Target, D,D-heptose 1,7-bisphosphate phosphatase: MTQTTKLIILDRDGVINLDSDDYIKSPEEWIAIQSSLKAVAILNRAGYKVGVATNQSGISRGYFDEVTLAMMHKKMEMELARVGAHIDALEYCSDHPDQPGPNRKPNPGMPNKLIEMFEANPAQTWFVGDSLSDIKCAINAGCKPVLVLTGKGQRTLEKGGLPQNLPIYDNLKSFVDENIAID

Starting antibody Fv, numbered sequentially along each chain: VH: QVQLVQSGAEVKKPGSSVKVSCKASGGSFSRSVFSWVRQAPGQGLEYLGWILVKHRVAKYNEKFKGRVTITADKSTSTAYMELSSLRSEDTAVYYCARTLSKVIQVGGSGEYWGQGTMVTVSS VL: DVVMTQSPLSLPVTLGQPASISCRSSQSLVDWLGENSLYWFQQRPGQSPRRLIYKVSNRDSGVPDRFSGSGSGTDFTLKISRVEAEDVGVYYCMQNVEFPPTFGQGTKLEIK

Predicted structure:
């Protein structure tokens, strides 16, 4: 029997990097959560494919363009490399929230693409996010949702509307430390 | 060994408030979900709400419409439930319950229970 | 709110005989992981409730193996294979798939 690829899907803002209520519009505004970079390194070492699924409506709103987004993601790649870590695939959606397509979270287009790309089993795939849209997106894709309290996570927990028995962790590192075995 | 010891019985007049304490021992207090459940005489169980101690986030049954407040004090390892604007229908035994988990989760499932606190509301 | 309906509400049983308690929910108790969020509690006379079974069929520590739970979706059962005198009390099912958690009406088990 073929062994299923281990995949974990991460939101970007509030999970890997600090969140902003005013959008993250440049590489200078993109600031890593240092413990999250170390968590990705652990995931890599444990044999996980690490996918990123991020809504980036700042593009459709005109706050920055795809060149600037690529520069932000180059900075993320470089910061991850400093701790021996990498992302295996990144999906973003630039849709405006008023005209959402199938790839805008909570619609499951981005995680479905990552799952297909790596031939992963969605029922065994964690999806870590900081917002209700991430949790709904995970459920819509048949993935296992996890809430982290970095970024918008504390606010998300306080607002409610979350499934009962949803796992909650302080940050990505604490989730990884408690759930991911290193081979 | 996990234990929950609640404060003693109370007799209250309508319109007043009651605050019931639940002293916890054993396990990590901060990695706990505390729930409050009541039982009117001869009746079944009714859920009031819960608190995630570490994050100080509480959720309340809408039936009580802002009359219930659930808090926790880490320094004394004590959870509290306060019910305001008491009515005769609030006469019940009030239980605290605790769920311990390595993973903090939304909601609790009543793994450990206190002895109960009788609250009697009479004019 | 999710309505939980137990039957029977009164269950007289001869000592040493089996007992069975039914719990039906107004909606599926299947959670986001595909598990059923259904719990069983025992309340002996004059005592606090005690959790017996979590997530349908898992016995809590110290619960005798004569207690077993089964079911899925909307229909669940608690069984006691051989009733003992200490089993007298009221049994409640509870759902924890939607807030607020809700309990069945209770089943009073008595030795006849």
């Amino acid at each position: 029997m073929t062994q299923t690829t281990k995949l974990i899907i991460l939101d970007r803002d509030g999970v890997i990097n600090l969140d902003s209520d005013d959008y993250i519009k440049s590489p200078e505004e993109w600031i890593a959560i240092q413990s999250s970079l170390k968590a990705v390194a652990i995931l890599n070492r444990a044999g996980y494919k690490v996918g990123v699924a991020t809504n980036q409506s700042g593009i459709s709103r005109g706050y920055f363009d795809e060149v600037t987004l690529a520069m932000m993601h180059k900075k993320m790649e470089m910061e991850l490399a400093r701790v021996g870590a990498h992302i295996d695939a990144l999906e973003y959606c630039s849709d405006h929230p008023d005209q959402p397509g199938p790839n805008r979270k909570p619609n499951p287009g981005m995680p479905n693409k990552l799952i297909e790309m790596f031939e992963a089993n969605p029922a065994q795939t964690w999806f870590v996010g900081d917002s209700l849209s991430d949790i709904k997106c995970a459920i819509n894709a048949g993935c296992k949702p996890v809430l982290v309290l970095t970024g918008k996570g504390q606010r998300t927990l306080e607002k409610g509307g979350l499934p009962q028995n949803l796992p909650i962790y302080d940050n990505l590192k604490s989730f990884v430390d408690e759930n991911i075995a290193i081979d | 060994q996990v234990q929950l010891v609640q404060s003693g019985a109370e007799v209250k007049k309508p319109g007043s408030s009651v605050k019931v304490s639940c002293k916890a021992s054993g396990g990590s207090f901060s990695r706990s979900v505390f729930s409050w459940v009541r039982q009117a005489p001869g009746q079944g169980l009714e859920y009031l709400g819960w608190i995630l101690v570490k994050h100080r986030v509480a959720k309340y049954n809408e039936k009580f419409k802002g009359r219930v407040t659930i808090t926790a004090d880490k320094s004394t390892s004590t959870a509290y439930m306060e019910l305001s604007s008491l009515r005769s229908e609030d006469t019940a035994v009030y239980y605290c319950a605790r769920t311990l988990s390595k993973v903090i989760q939304v909601g609790g499932s009543g793994e450990y229970w206190g002895q109960g606190t009788m609250v009697t509301v009479s004019s | 709110d999710v309505v939980m309906t137990q039957s029977p509400l009164s269950l007289p049983v001869t000592l040493g005989q089996p007992a069975s308690i039914s719990c039906r929910s107004s909606q599926s108790l299947v959670d986001w992981l595909g598990e059923n969020s259904l719990y069983w509690f025992q309340q002996r006379p004059g005592q606090s409730p005690r959790r017996l079974i979590y997530k349908v069929s898992n016995r809590d520590s110290g619960v005798p193996d004569r207690f077993s739970g089964s079911g899925s979706g909307t229909d669940f059962t608690l069984k006691i294979s051989r009733v003992e005198a200490e089993d007298v009390g009221v049994y409640y099912c509870m759902q924890n798939v939607e807030f607020p958690p809700t309990f069945g009406q209770g089943t009073k088990l008595e030795i006849k």

All structures here are computer models, and the effects on binding are predicted from them rather than measured.

## Heavy-chain L52V

Problem: What does heavy-chain L52V, in CDR-H2, do to the starting design?

Solution: The variant is a far poorer predicted binder. Leucine rests against target L157, and the shorter valine may not reach it, but the variant yields no reliable model to check. Leucine stays.

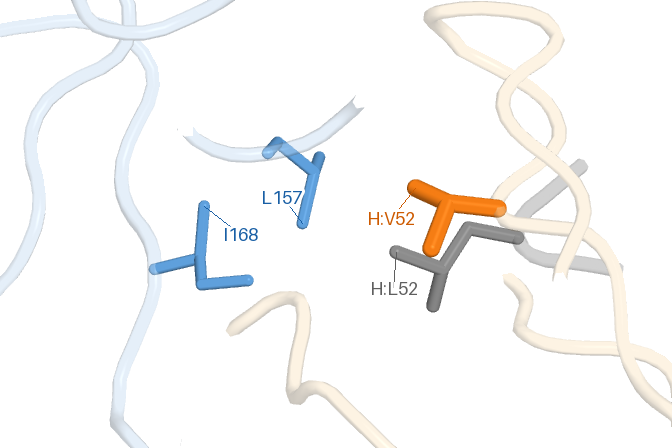
Heavy-chain L52V near target L157 and I168, with the old side chain gray, the new one orange and target residues blue. Only one of the repeated predictions is pictured each time, with dashes for its possible hydrogen bonds; only those that persist from model to model count as bonds in the text.

## Light-chain W32F

Problem: How does a smaller aromatic fare in CDR-L1, with light-chain W32F?

Solution: The swap is predicted to strengthen binding and gives the new running best. Phenylalanine gives up contact with target K144 and a hydrogen bond to the Q164 backbone, keeps P145, P163 and N165 through P167, and reaches I139. Heavy-chain V106 also gains target L162 and L166, suggesting a closer hydrophobic fit.

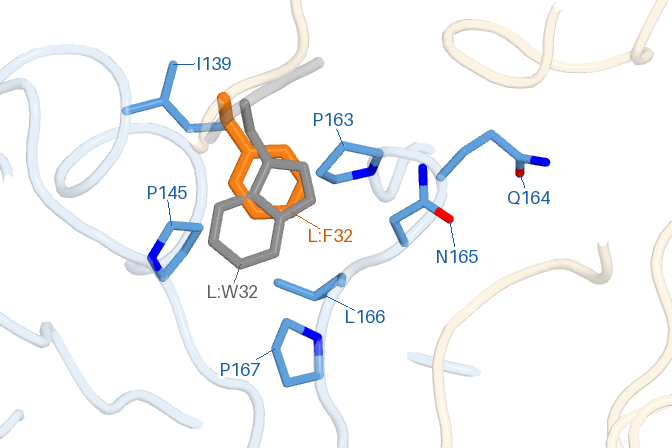
Light-chain W32F among target I139, P145 and P163 through P167.

## Heavy-chain V106A

Problem: What happens when heavy-chain V106A trims a CDR-H3 side chain?

Solution: The calculation strongly disfavors it, so valine stays. Alanine keeps the backbone hydrogen bond with target N165 but loses the one with L166, along with packing against L162, Q164, L166 and I168. Heavy-chain H55 also loses its backbone bond to target Q154. Valine's bulk probably helps seat the loop.

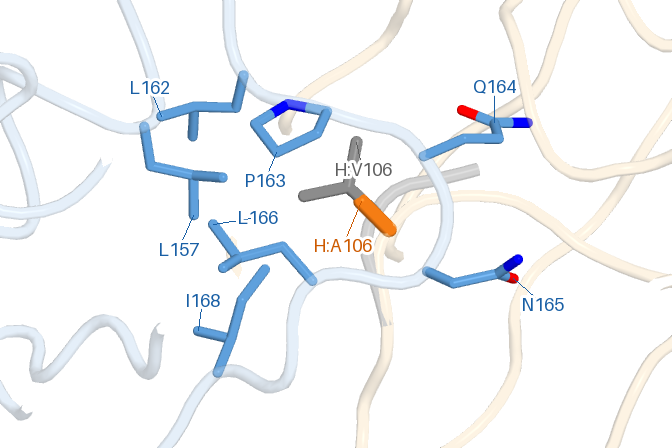
Heavy-chain V106A beside target L162, N165, L166 and I168.

## Heavy-chain Q105K

Problem: What comes of adding a positive charge to CDR-H3 with heavy-chain Q105K?

Solution: This variant is a better predicted binder and becomes the running best. Glutamine lies against target N165, whereas lysine touches L166 as well. No salt bridge appears, so the benefit may come from packing by lysine's long hydrocarbon stem.

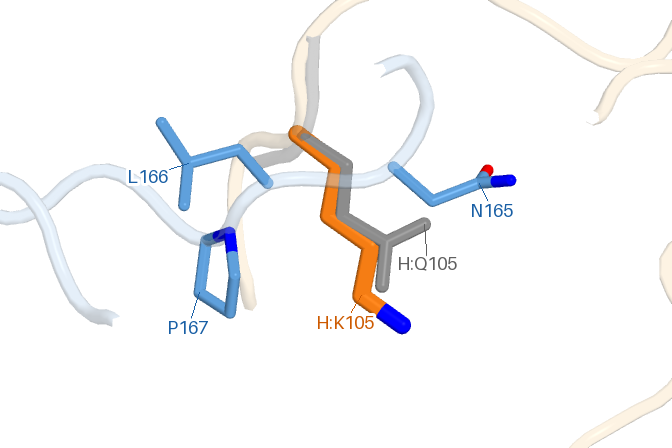
Heavy-chain Q105K with target N165, L166 and P167.

## Heavy-chain H55Y

Problem: How does CDR-H2 take the larger ring of heavy-chain H55Y?

Solution: The swap is predicted to be helpful and is carried forward. Like histidine, tyrosine meets target L149 and L157 and bonds to Q154 through its backbone. It adds contact with I168 and a hydrogen bond to D170. A hydroxyl-tipped ring seems to suit this hydrophobic patch with an acidic edge.

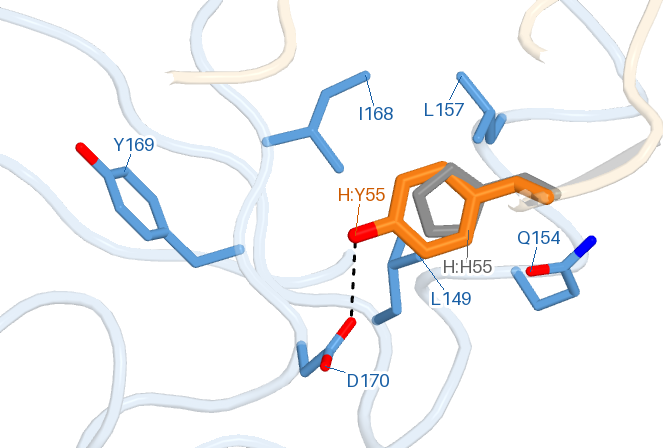
Heavy-chain H55Y among target L149, Q154, L157, I168 and D170.

## Heavy-chain L52W

Problem: What does extra bulk do in CDR-H2, with heavy-chain L52W?

Solution: It is predicted to weaken binding greatly and is dropped. No dependable bound structure emerges, so it is only an inference that tryptophan is too large for leucine's place against target L157.

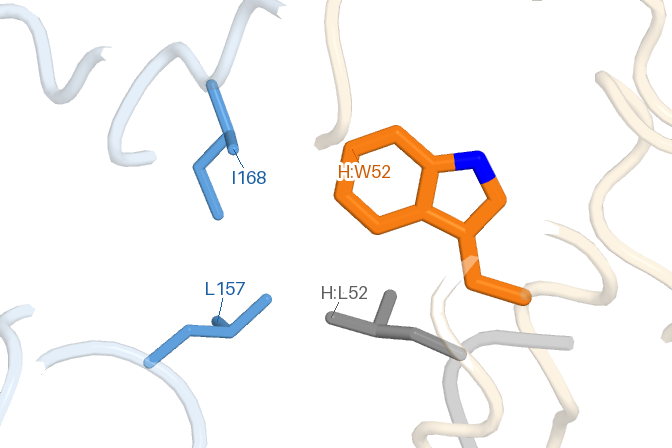
Heavy-chain L52W near target L157 and I168.

## Heavy-chain V106I

Problem: Does one more carbon matter in heavy-chain V106I?

Solution: Predicted binding is about the same, and the running best keeps valine. Isoleucine preserves the packing and both backbone hydrogen bonds, and also touches target P163. The site apparently has room for the carbon without rewarding it.

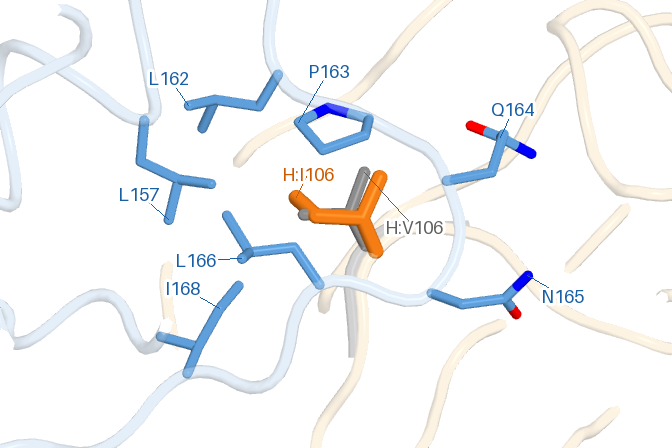
Heavy-chain V106I beside target L162, P163, L166 and I168.

## Heavy-chain G107Y

Problem: What follows when heavy-chain G107Y puts a ring in place of a CDR-H3 glycine?

Solution: The swap is predicted to be very harmful, so glycine remains. Glycine only grazes target Q164, while tyrosine lies against Q164 and N165. However, heavy-chain Y55, K105 and V106 lose target I168, L166 and L162, respectively. Glycine's small size or flexibility may be what lets those residues settle.

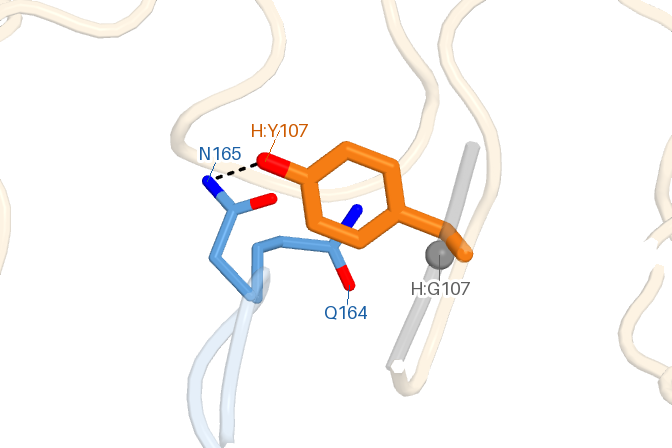
Heavy-chain G107Y with target Q164 and N165.

## Heavy-chain Y55A

Problem: What is the effect of removing the ring with heavy-chain Y55A?

Solution: The result is a poorer predicted binder, and tyrosine is kept. The backbone bond to target Q154 survives, but packing with L149, L157 and I168 disappears along with the D170 hydrogen bond, which likely explains the loss.

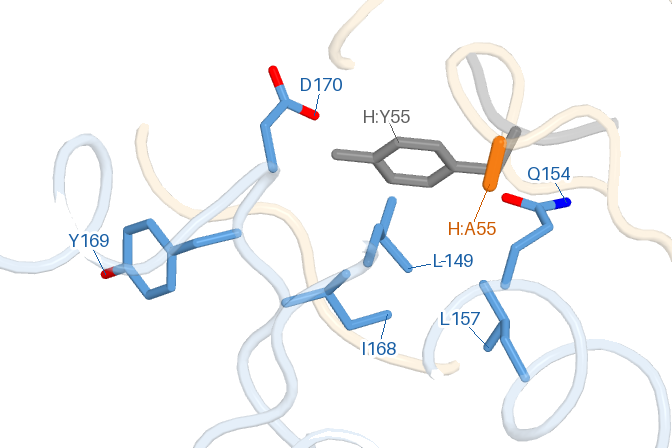
Heavy-chain Y55A among target L149, Q154, L157, I168 and D170.

## Heavy-chain K105G

Problem: How does CDR-H3 respond to heavy-chain K105G?

Solution: Binding is predicted to weaken sharply, so lysine stays. Its packing against target N165 and L166 gives way to glancing contact with L166 through I168. Heavy-chain Y55 loses its bond to target Q154, and heavy-chain V57 and V106 lose target E158 and L162, respectively. A new salt bridge from heavy-chain R31 to target E178 does not compensate. A floppier loop may shift the wider interface.

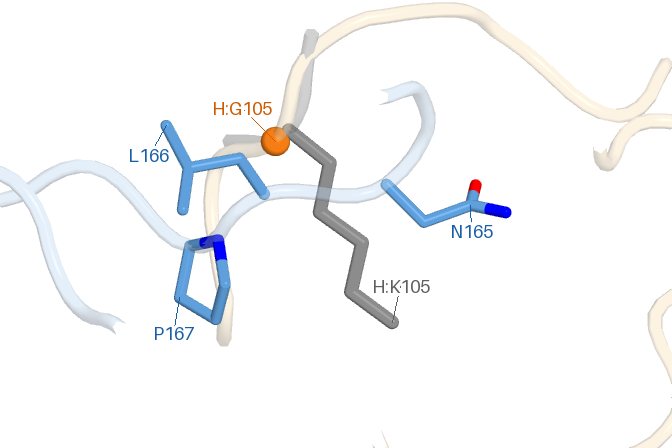
Heavy-chain K105G with target N165, L166 and P167.

## Heavy-chain V103M

Problem: What does a longer side chain do in CDR-H3, with heavy-chain V103M?

Solution: The calculation disfavors it, and valine remains. Both residues touch target P167 and Y169, so the contacts do not explain the difference.

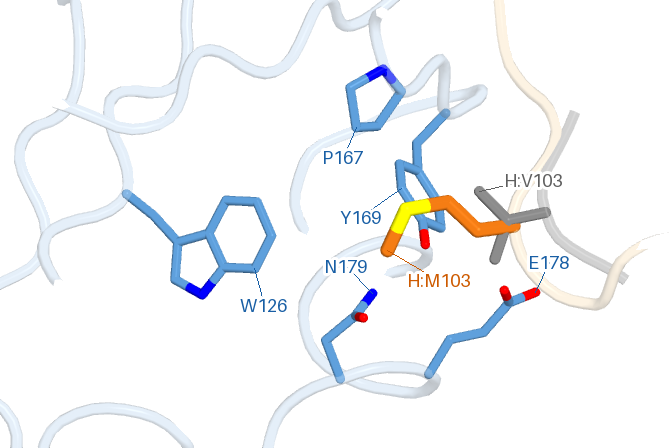
Heavy-chain V103M near target P167, Y169 and E178.

## Light-chain E98L

Problem: Does removing a negative charge from CDR-L3 with light-chain E98L matter?

Solution: The swap is predicted to be harmless but no help, and is not kept. Glutamate and leucine alike merely brush target Q164.

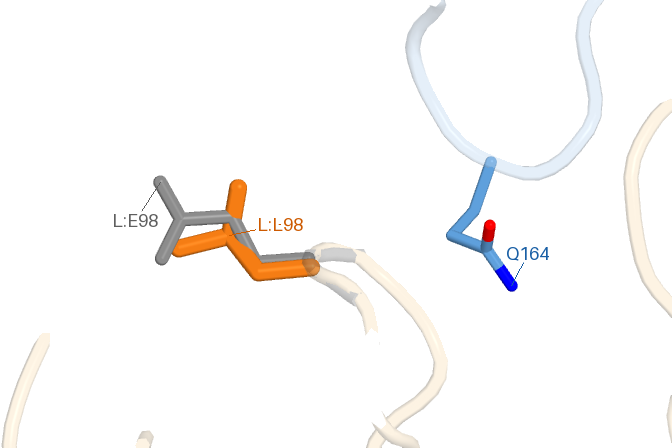
Light-chain E98L beside target Q164.

## Light-chain E98Y

Problem: What about an aromatic there, with light-chain E98Y?

Solution: Predicted binding again hardly moves, and glutamate stays. Tyrosine also just skims target Q164, suggesting a position too peripheral to contribute much.

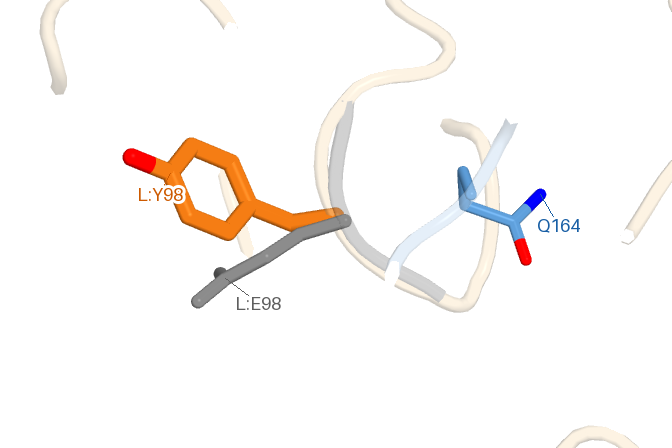
Light-chain E98Y beside target Q164.

## Heavy-chain V106P

Problem: What does constraining the backbone with heavy-chain V106P do?

Solution: It makes a much poorer predicted binder and is set aside. Proline still touches target L166 and I168 but loses L162, Q164 and the backbone bonds with N165 and L166. Heavy-chain Y55 also loses its bond to target Q154. Proline has no amide hydrogen to donate, which probably helps undo the backbone pairing.

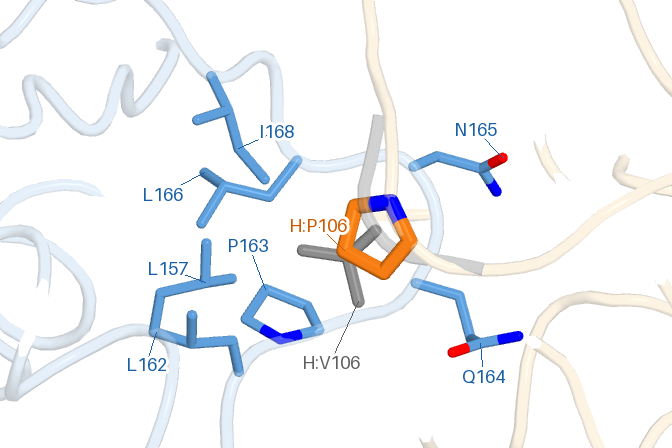
Heavy-chain V106P beside target L162, N165, L166 and I168.

## Heavy-chain Y55R

Problem: How does a positive charge compare with the ring in heavy-chain Y55R?

Solution: The calculation heavily disfavors it, leaving tyrosine in place. Arginine forms a salt bridge with target D170 and touches L149, Q154 and L157, but loses I168 and the backbone bond to Q154. Heavy-chain L52 also parts from target L157. The charge pair apparently cannot repay the disturbed packing.

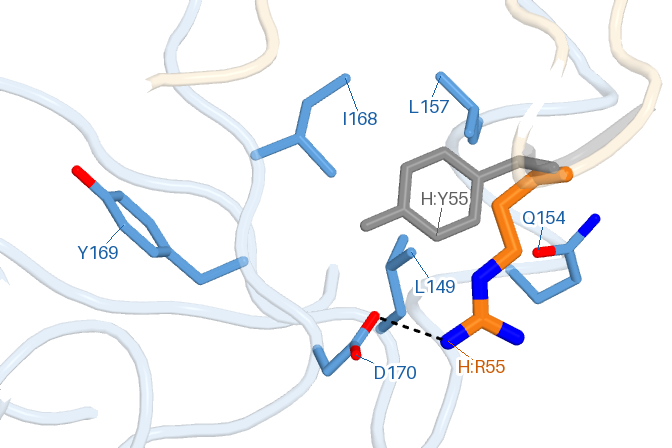
Heavy-chain Y55R among target L149, Q154, L157, I168 and D170.

## Heavy-chain L52I

Problem: What happens when heavy-chain L52I moves the side chain's branch point?

Solution: The swap is predicted to strengthen binding and joins the running best. Isoleucine touches target L157 as leucine does, while heavy-chain K102 gains contact with target E178. The local contacts do not explain the gain, though a different shape of the same size may seat the binder better.

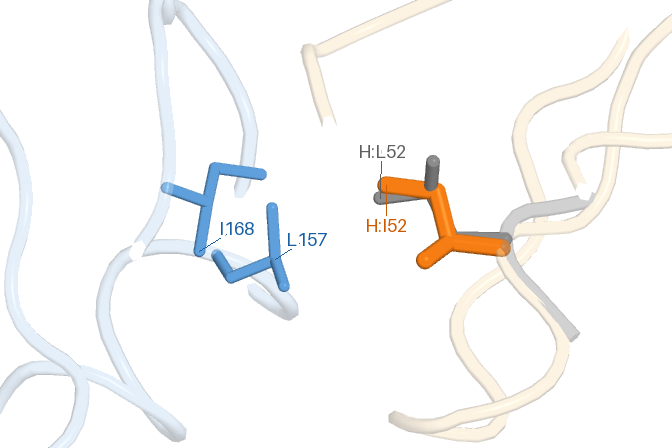
Heavy-chain L52I near target L157 and I168.

## The overall best

The best design carries heavy-chain L52I+H55Y+Q105K and light-chain W32F, and is a far better predicted binder than the start.

Final sequence: VH: QVQLVQSGAEVKKPGSSVKVSCKASGGSFSRSVFSWVRQAPGQGLEYLGWIIVKYRVAKYNEKFKGRVTITADKSTSTAYMELSSLRSEDTAVYYCARTLSKVIKVGGSGEYWGQGTMVTVSS VL: DVVMTQSPLSLPVTLGQPASISCRSSQSLVDFLGENSLYWFQQRPGQSPRRLIYKVSNRDSGVPDRFSGSGSGTDFTLKISRVEAEDVGVYYCMQNVEFPPTFGQGTKLEIK

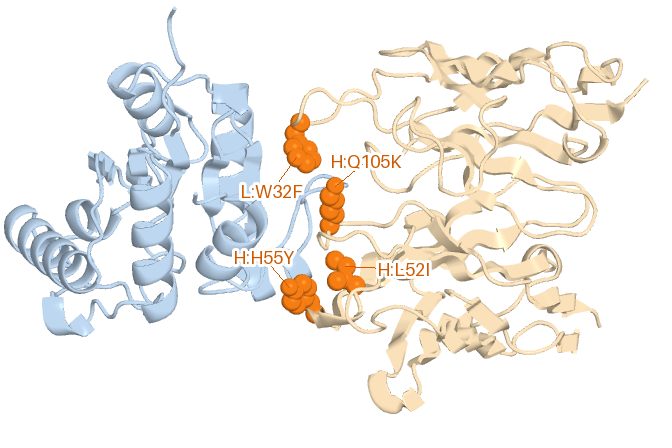
The final complex, with the target pale blue, the binder pale orange and side chains that differ from the start as orange spheres.

## What this target wants

The predictions favor a CDR-H3 that pairs backbone to backbone with target N165, L166 and I168, through heavy-chain I104 and V106. In that loop they prefer valine at 103, lysine at 105, valine or isoleucine at 106, and glycine at 107.

Around it, they favor well-fitted hydrophobic groups: phenylalanine at light-chain 32 against target I139 and the nearby prolines, isoleucine at heavy-chain 52 against target L157, and tyrosine at heavy-chain 55, which both packs and hydrogen bonds to target D170. Light-chain 98 appears tolerant.

On the heavy chain, the calculations argue against shrinking or enlarging 52, alanine or arginine at 55, methionine at 103, glycine at 105, alanine or proline at 106, and a bulky ring at 107. In these variants, a new salt bridge is not predicted to make up for lost packing and backbone bonds.